Student: The target is a bacterial protein N-acetyltransferase of the RimJ/RimL family: MRIRNFVPSDAEYIIGWLSDEREFRLWCADRYDHFPIIADDIIERYFEDSKGGRFLPFTAEDENGSVIGHFILRYPSDDKAVLRLGFVILDKSARGKGFGCEMVGLAKKYASEVLNARKLTLGVFENNTSAYKCYLSAGFVPSGEYDSFQVFGENWKSIEMEVTF

The starting nanobody, numbered sequentially along its chain, is: EVQLVESGGGLVQPGRSLTLSCAASGFTVRGSYMGWYRQAPGKQRELVAAIGNLRIKYADSVKGRFTISRDNAKNSIYLQMNSLRPEDTALYYCARIDDFGHPEEVDYWGQGTQVTVSS

A model of the two together, with the target as the first chain:
């Protein structure tokens, strides 16, 4: 697996990986106010968010050059020592095979070695058990902070996690 | 250019109600994480309430008395303040909070509107 910068044509792959509204909310939380979204919704958001160099979207490819995953790195504040991982998703066919943990490992390596971060943070819903276990195995630990969302009439708890380098 | 303009502050008696308004320009309130903060004299600025697409958060001191709401058509947020107490006296600020952030990670502040609760 290797990572490269996101390009607008990658957005159609991401749309294809979201099979229903529940998976969509696990992926984006409340970052979009509607479902379904289209590729242009992602393209336009990423174009605006990337202004100023604080939002860096990436695409993961398999050994054959096929697009299999996506994530973003962003600076949540002026402190350049802290990065945040977000919008993590895999091709459905690549799930459950360890590629998620491999992609998170590459994101950590890029954050620490290329961007010189001292800390990488994320939020994950506690009901997203596979993602939570993946982040644990990648060395992330809960920070003790939470956020709460009302999704489909349910209370979803987002656990804040972090790793230091 | 992002602008946040608060209104609706004033002097009121204890137990009465006020509604604060915040009109946003330069971005859409739809899809944003927005908040009301307050700063009492000699105190630190504190979160009062925050609203996103799927989340609403309140400070413990205002739960059950204050209600945050959003009107996407007017590109505005509101704070309904019921059962006002002297300790609610503060300068109230509208804010845009970072999309992924905690309430400490405010992107942009309004100018503030004064609320004074006094006999």
């Amino acid at each position: 697996m290797r990572i490269r910068n996101f390009v607008p044509s990658d957005a159609e792959y991401i749309i294809g990986w979201l099979s229903d509204e529940r998976e969509f909310r696990l992926w984006c939380a409340d970052r979009y106010d509607h479902f379904p979204i289209i590729a242009d919704d992602i393209i336009e958001r990423y174009f605006e968010d990337s202004k100023g160099g604080r939002f860096l979207p990436f695409t993961a490819e398999d050994e054959n050059g096929s697009v299999i995953g996506h994530f973003i790195l962003r600076y949540p504040s002026d402190d350049k020592a802290v990065l945040r991982l977000g919008f993590v998703i895999l091709d459905k066919s690549a799930r459950g095979k360890g590629f998620g943990c491999e992609m998170v490992g590459l994101a950590k390596k890029y954050a620490s070695e290329v961007l010189n971060a001292r800390k990488l943070t994320l939020g994950v819903f506690e009901n997203n058990t596979s993602a939570y276990k993946c982040y644990l195995s990648a060395g992330f630990v809960p920070s003790g902070e939470y956020d709460s969302f009302q999704v489909f009439g349910e209370n979803w708890k987002s656990i804040e996690m972090e790793v230091t380098f | 250019e992002v602008q946040l303009v608060e209104s609706g502050g004033g002097l009121v008696q204890p137990g009465r109600s006020l509604t604060l308004s915040c009109a946003a320009s330069g971005f859409t309130v739809r899809g944003s994480y927005m908040g009301w903060y307050r700063q009492a004299p000699g105190k630190q600025r504190e979160l009062v309430a925050a609203i996103g697409n799927l989340r609403i958060k309140y400070a413990d001191s205002v739960k059950g008395r204050f209600t945050i709401s959003r009107d996407n058509a007017k590109n505005s947020i509101y704070l309904q303040m019921n059962s006002l107490r002297p300790e609610d006296t503060a300068l109230y600020y509208c804010a845009r909070i970072d999309d992924f952030g905690h309430p400490e990670e405010v992107d942009y502040w309004g100018q503030g509107t004064q609320v004074t609760v006094s006999s």

Tutor: Every structure and every effect on binding here is computed, not measured, and reflects how a structure prediction model judges the interface.

Student: What do R55E in the binder's CDR2 and F100G in CDR3 do together?

Tutor: Predicted affinity decreases sharply, and the binder has no reliable placement. Beforehand, R55 forms salt bridges with target D30 and D147 and rests against F149, while binder F100 lies against target R31, R74 and F87. Glutamate probably repels those acids, and glycine removes the ring, but their effects can't be separated. The start remains our template, the best design so far.

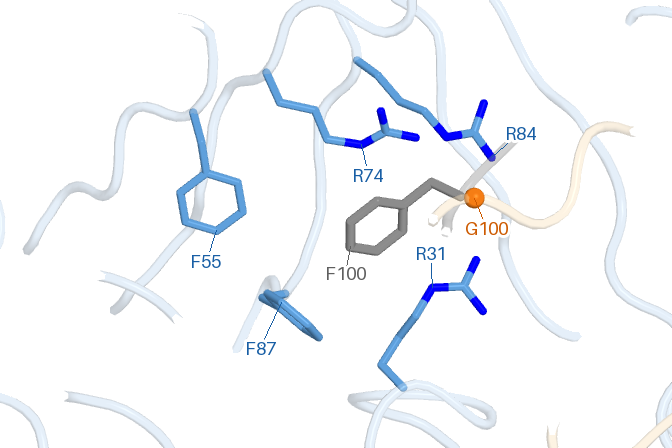
F100G on the earlier pose near target R31, R74 and F87, with the old side chain gray, the new one orange and target residues blue. The close-ups each come from a single predicted structure, whose polar contacts are dashed; the description keeps to bonds found in a majority of the models.

Student: What about G52Y in CDR2 with D98G in CDR3?

Tutor: There is a large decrease in predicted affinity, with no dependable pose. Binder G52 only grazes target D30, and tyrosine may not fit there. Meanwhile, D98G removes the acid that pairs with target R74. Either could be responsible.

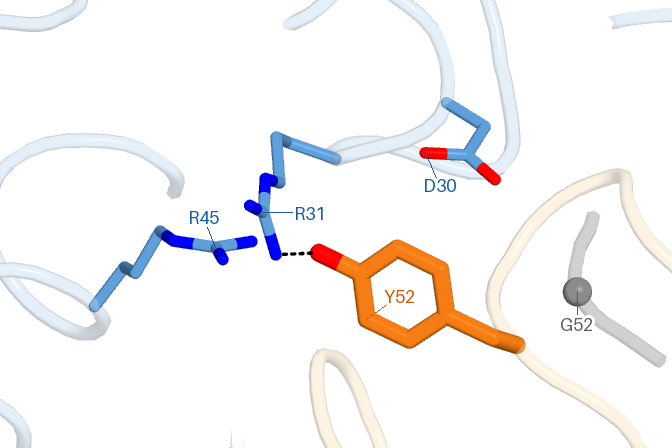
G52Y beside target D30, R31 and R45.

Student: And G52N alone?

Tutor: Predicted affinity again decreases steeply, and the model cannot settle on a pose. Even a modest side chain is enough, which suggests that this spot beside target D30 needs glycine's small size or backbone freedom.

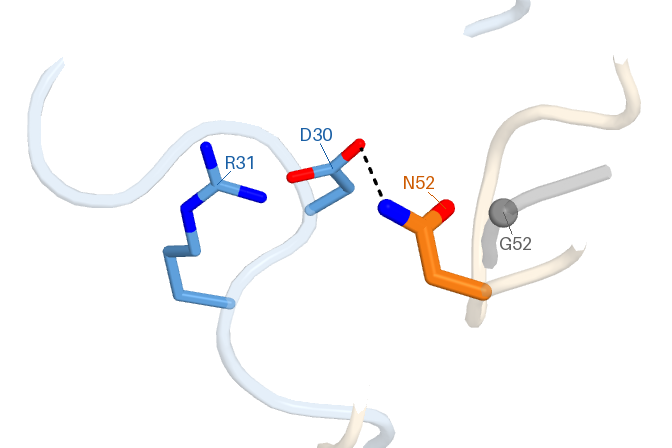
G52N beside target D30 and R31.

Student: How does the round with G31N in CDR1 and G101R in CDR3 go?

Tutor: Predicted affinity increases, and both swaps enter the template. Binder G31 has no lasting contact, whereas N31 lies against target R31, Y32 and D33 and hydrogen-bonds to the D33 backbone. Binder G101 just brushes target R74, but R101 forms salt bridges with target E145 and E160 and lies along Y146 and D147. These acidic strands plausibly suit arginine despite target R84 nearby.

The pose also shifts: binder T28 and Y33 gain hydrogen bonds to target E48 and D30, respectively, while binder N53 and L54 lose their backbone bonds to D30. Neither swap can take sole credit.

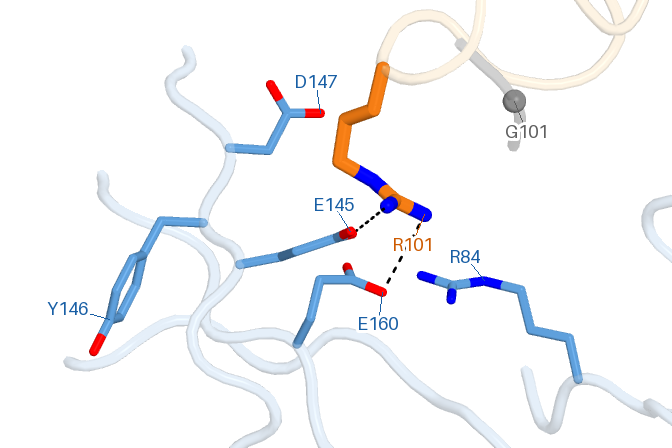
G101R near target R84, E145, Y146, D147 and E160, with the old binder laid onto the new pose.

Student: What happens with R30Q and Y33V, both in CDR1?

Tutor: Predicted affinity decreases greatly, and no trustworthy pose emerges. In the template, R30 forms a salt bridge with target D33, while binder Y33 hydrogen-bonds to target D30 and leans on D30 and R31. Glutamine lacks the charge, and valine lacks both ring and hydroxyl, so both may loosen the hold on this target loop.

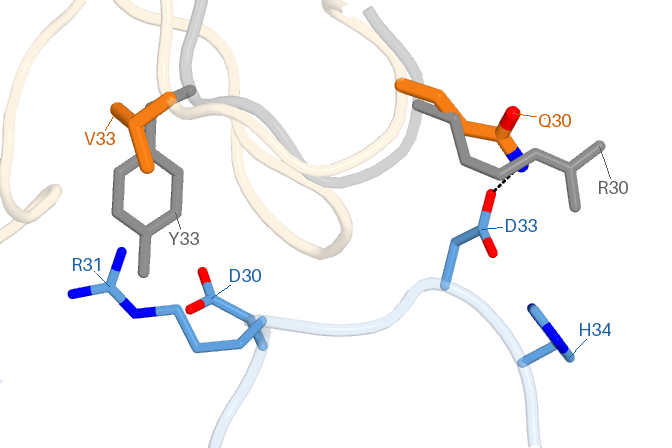
R30Q and Y33V near target D30, R31, D33 and H34.

Student: Suppose Y33W comes with H102R in CDR3?

Tutor: That pair decreases predicted affinity. Tryptophan keeps tyrosine's kinds of contact with target D30 and R31, and arginine turns a glancing contact with target E145 into a salt bridge. The contacts don't explain the loss.

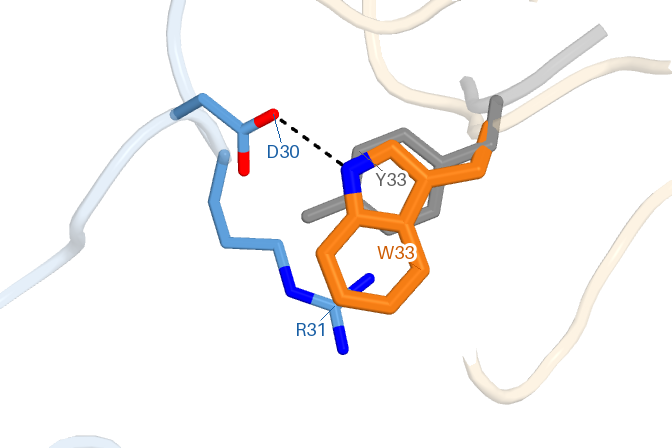
Y33W beside target D30 and R31.

Student: What do T28R and N31D do in CDR1?

Tutor: Predicted affinity decreases. Binder position 28 trades its hydrogen bond to target E48 for a salt bridge with E44. Binder D31 pairs with R45 on a target helix, giving up asparagine's contacts with the target's R31 to D33 loop. The new charge pairs apparently don't repay what is lost.

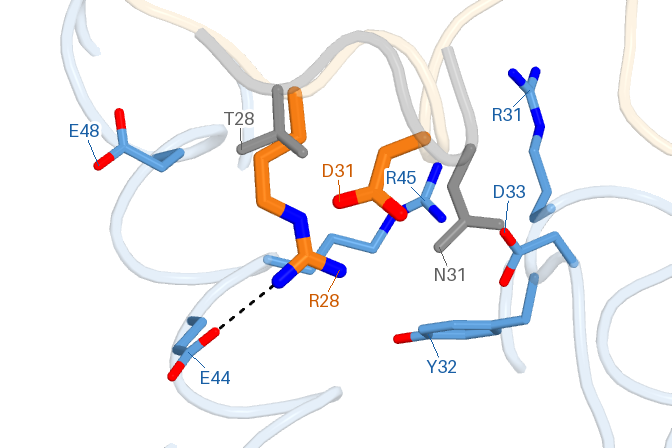
T28R and N31D near target Y32, D33, E44, R45 and E48.

Student: And N31D by itself?

Tutor: It also decreases predicted affinity, so the template keeps N31. The aspartate's backbone bonds to target R45, but the bond to the target D33 backbone disappears, as does binder T28's bond to target E48. Aspartate lacks asparagine's donor amide and puts a negative charge near D33, which may be costly in this template.

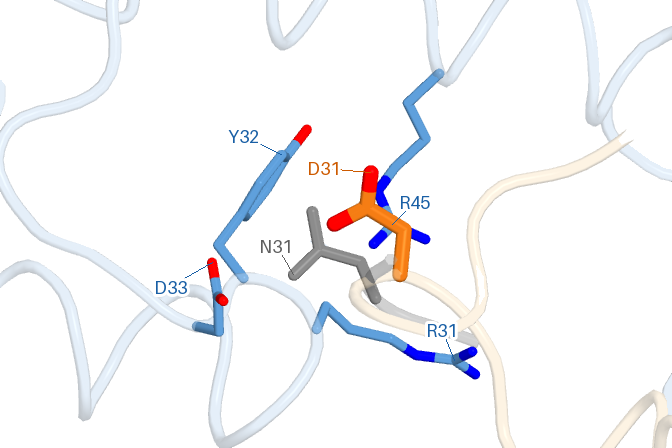
N31D near target R31, Y32, D33 and R45.

Student: How does E105V in CDR3 fare?

Tutor: Predicted affinity increases, and V105 joins the template. Glutamate only skims target P76 and S77, while valine settles against S77, so a compact, uncharged side chain may suit that loop. Elsewhere, binder L54 gains contact with target R25 and F149 and a backbone-to-backbone hydrogen bond with Q150, while binder D98 loses its salt bridge to target R74. The benefit could be partly indirect.

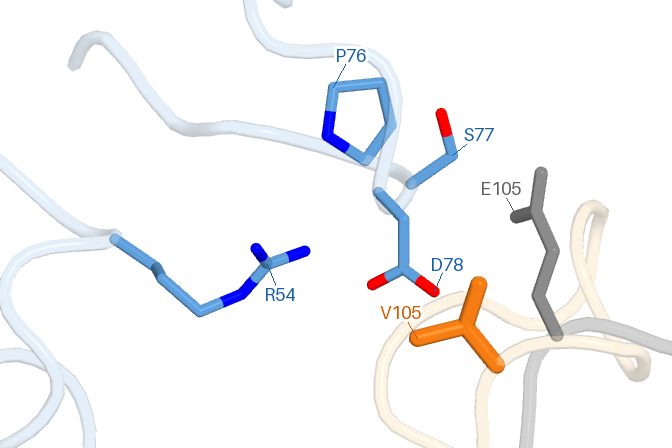
E105V near target R54, P76, S77 and D78.

Student: What does N31Y do on this template?

Tutor: The result is a decrease in predicted affinity. Tyrosine keeps the contact with target Y32 and the backbone bond to R45, and rests against R45 too, but loses the bond to D33. Binder L54 also loses its hold on target F149 and Q150. The ring may disturb how the binder sits.

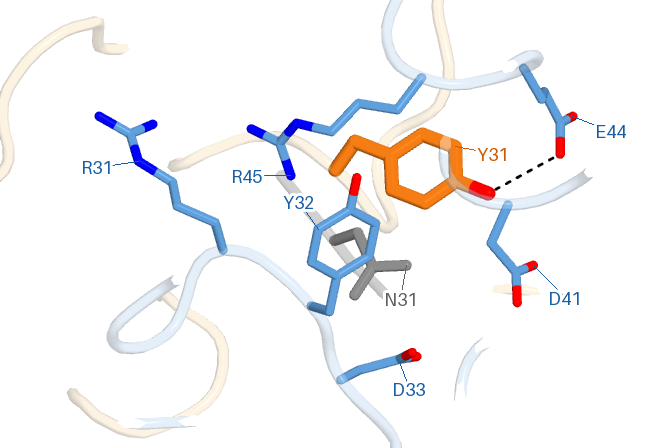
N31Y near target R31, Y32, D33 and R45.

Student: And L54P in CDR2?

Tutor: Predicted affinity decreases sharply. Leucine nestles against target R25, D30 and F149 and bonds to the Q150 backbone, whereas proline makes no stable contact and the pose shifts. Proline has less reach, restricts the loop and has no backbone NH to donate, any of which could matter.

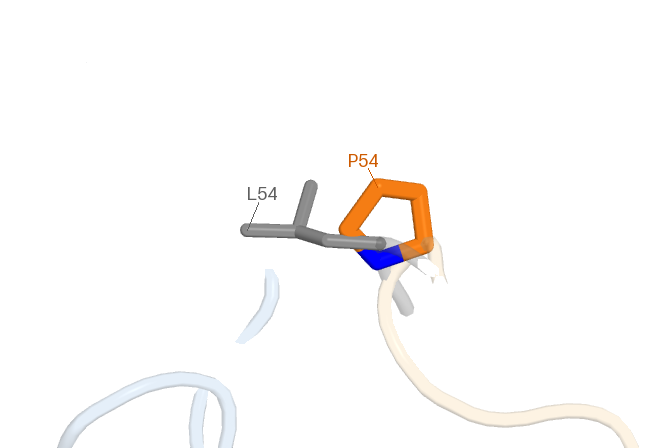
L54P, with the old binder laid onto the new pose and no target residue close enough to draw.

Student: What about N31H?

Tutor: It brings a large decrease in predicted affinity. Histidine rests on target R45 and keeps the backbone bond to it, but loses Y32 and D33. Binder L54 again lets go of target F149 and Q150. A ring seems ill suited here, though the contacts don't clearly explain why histidine costs more than tyrosine.

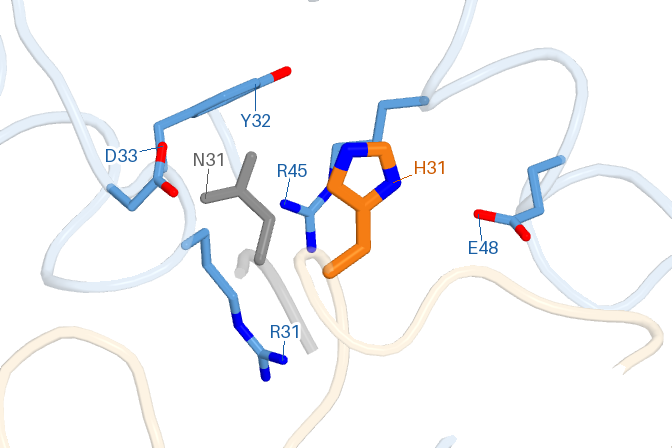
N31H near target Y32, D33, R45 and E48.

Student: How does N31D fare with V105 in place?

Tutor: Predicted affinity is essentially unchanged, and the template stays as it is. Aspartate again loses the bond to target D33 and sits near its negative charge, while keeping the backbone bond to target R45. This time the other contacts hold. The cost of this swap seems to depend on context, so the D33 bond alone can't explain the results at this position.

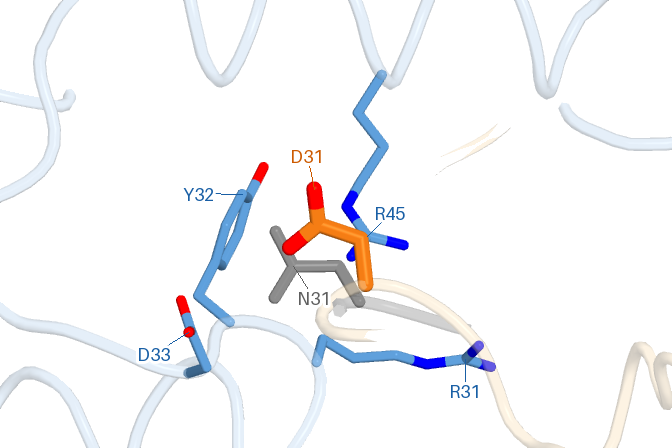
N31D beside target R31, Y32, D33 and R45.

Student: What comes of L54G together with R101K?

Tutor: Predicted affinity decreases. Glycine loses all of leucine's contacts, and the pose shifts. Lysine lies against target Y146 and D147 and bonds to the Y146 backbone, but lacks arginine's salt bridges to E145, D147 and E160. Arginine's broad charged group may span those acids better, although this round doesn't isolate either swap.

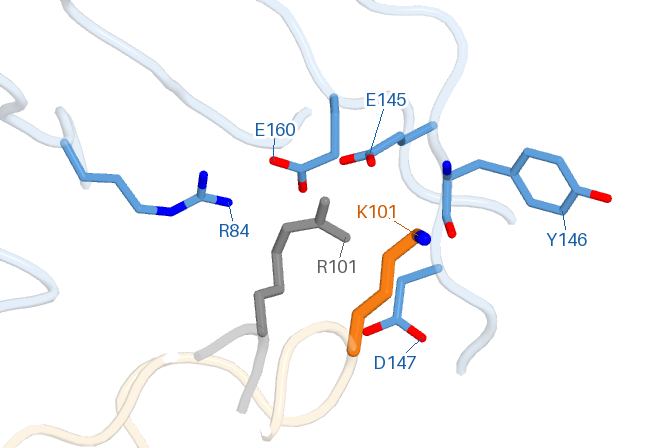
R101K near target R84, E145, Y146, D147 and E160.

Student: And D98L in CDR3?

Tutor: Predicted affinity increases, and the template takes L98. By now D98 only brushes target R31, R54, R74 and Y75, with no salt bridge. Leucine presses against target R54, perhaps using the nonpolar part of that arginine, and may avoid the cost of partly burying an unpaired charge.

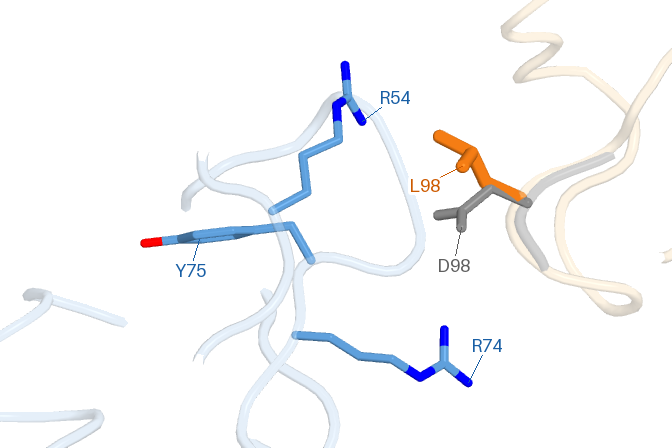
D98L near target R54, R74 and Y75.

Student: Which design is best overall?

Tutor: The one carrying G31N, D98L, G101R and E105V, with predicted affinity far above the start: EVQLVESGGGLVQPGRSLTLSCAASGFTVRNSYMGWYRQAPGKQRELVAAIGNLRIKYADSVKGRFTISRDNAKNSIYLQMNSLRPEDTALYYCARILDFRHPEVVDYWGQGTQVTVSS

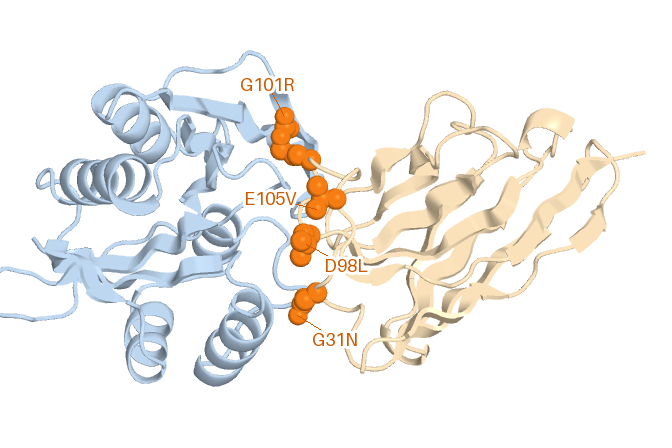
The whole final complex, with the target pale blue, the binder pale orange and side chains that differ from the start as orange spheres.

Student: So what does this target want from a binder?

Tutor: The predictions favor a polar grip on the target's D30 to D33 loop, through the binder's positive R30, the amides N31 and N53, and the ring and hydroxyl of Y33. Along the target's strands, they favor arginines at binder positions 55 and 101 facing the acids, and leucine at 54 against target F149 and Q150. Binder D99 supplies an acid for target R74, and binder H102 rests on target P76 and S77. At binder positions 98 and 105, leucine and valine are preferred to loosely engaged acids.

They disfavor replacing binder G52, putting proline at 54 or placing a ring at 31. The paired swaps also caution against disturbing R30, Y33, R55, F100 or R101, though individual blame is uncertain. An added salt bridge is no guarantee of higher predicted affinity, so judge each swap by what happens across the whole interface.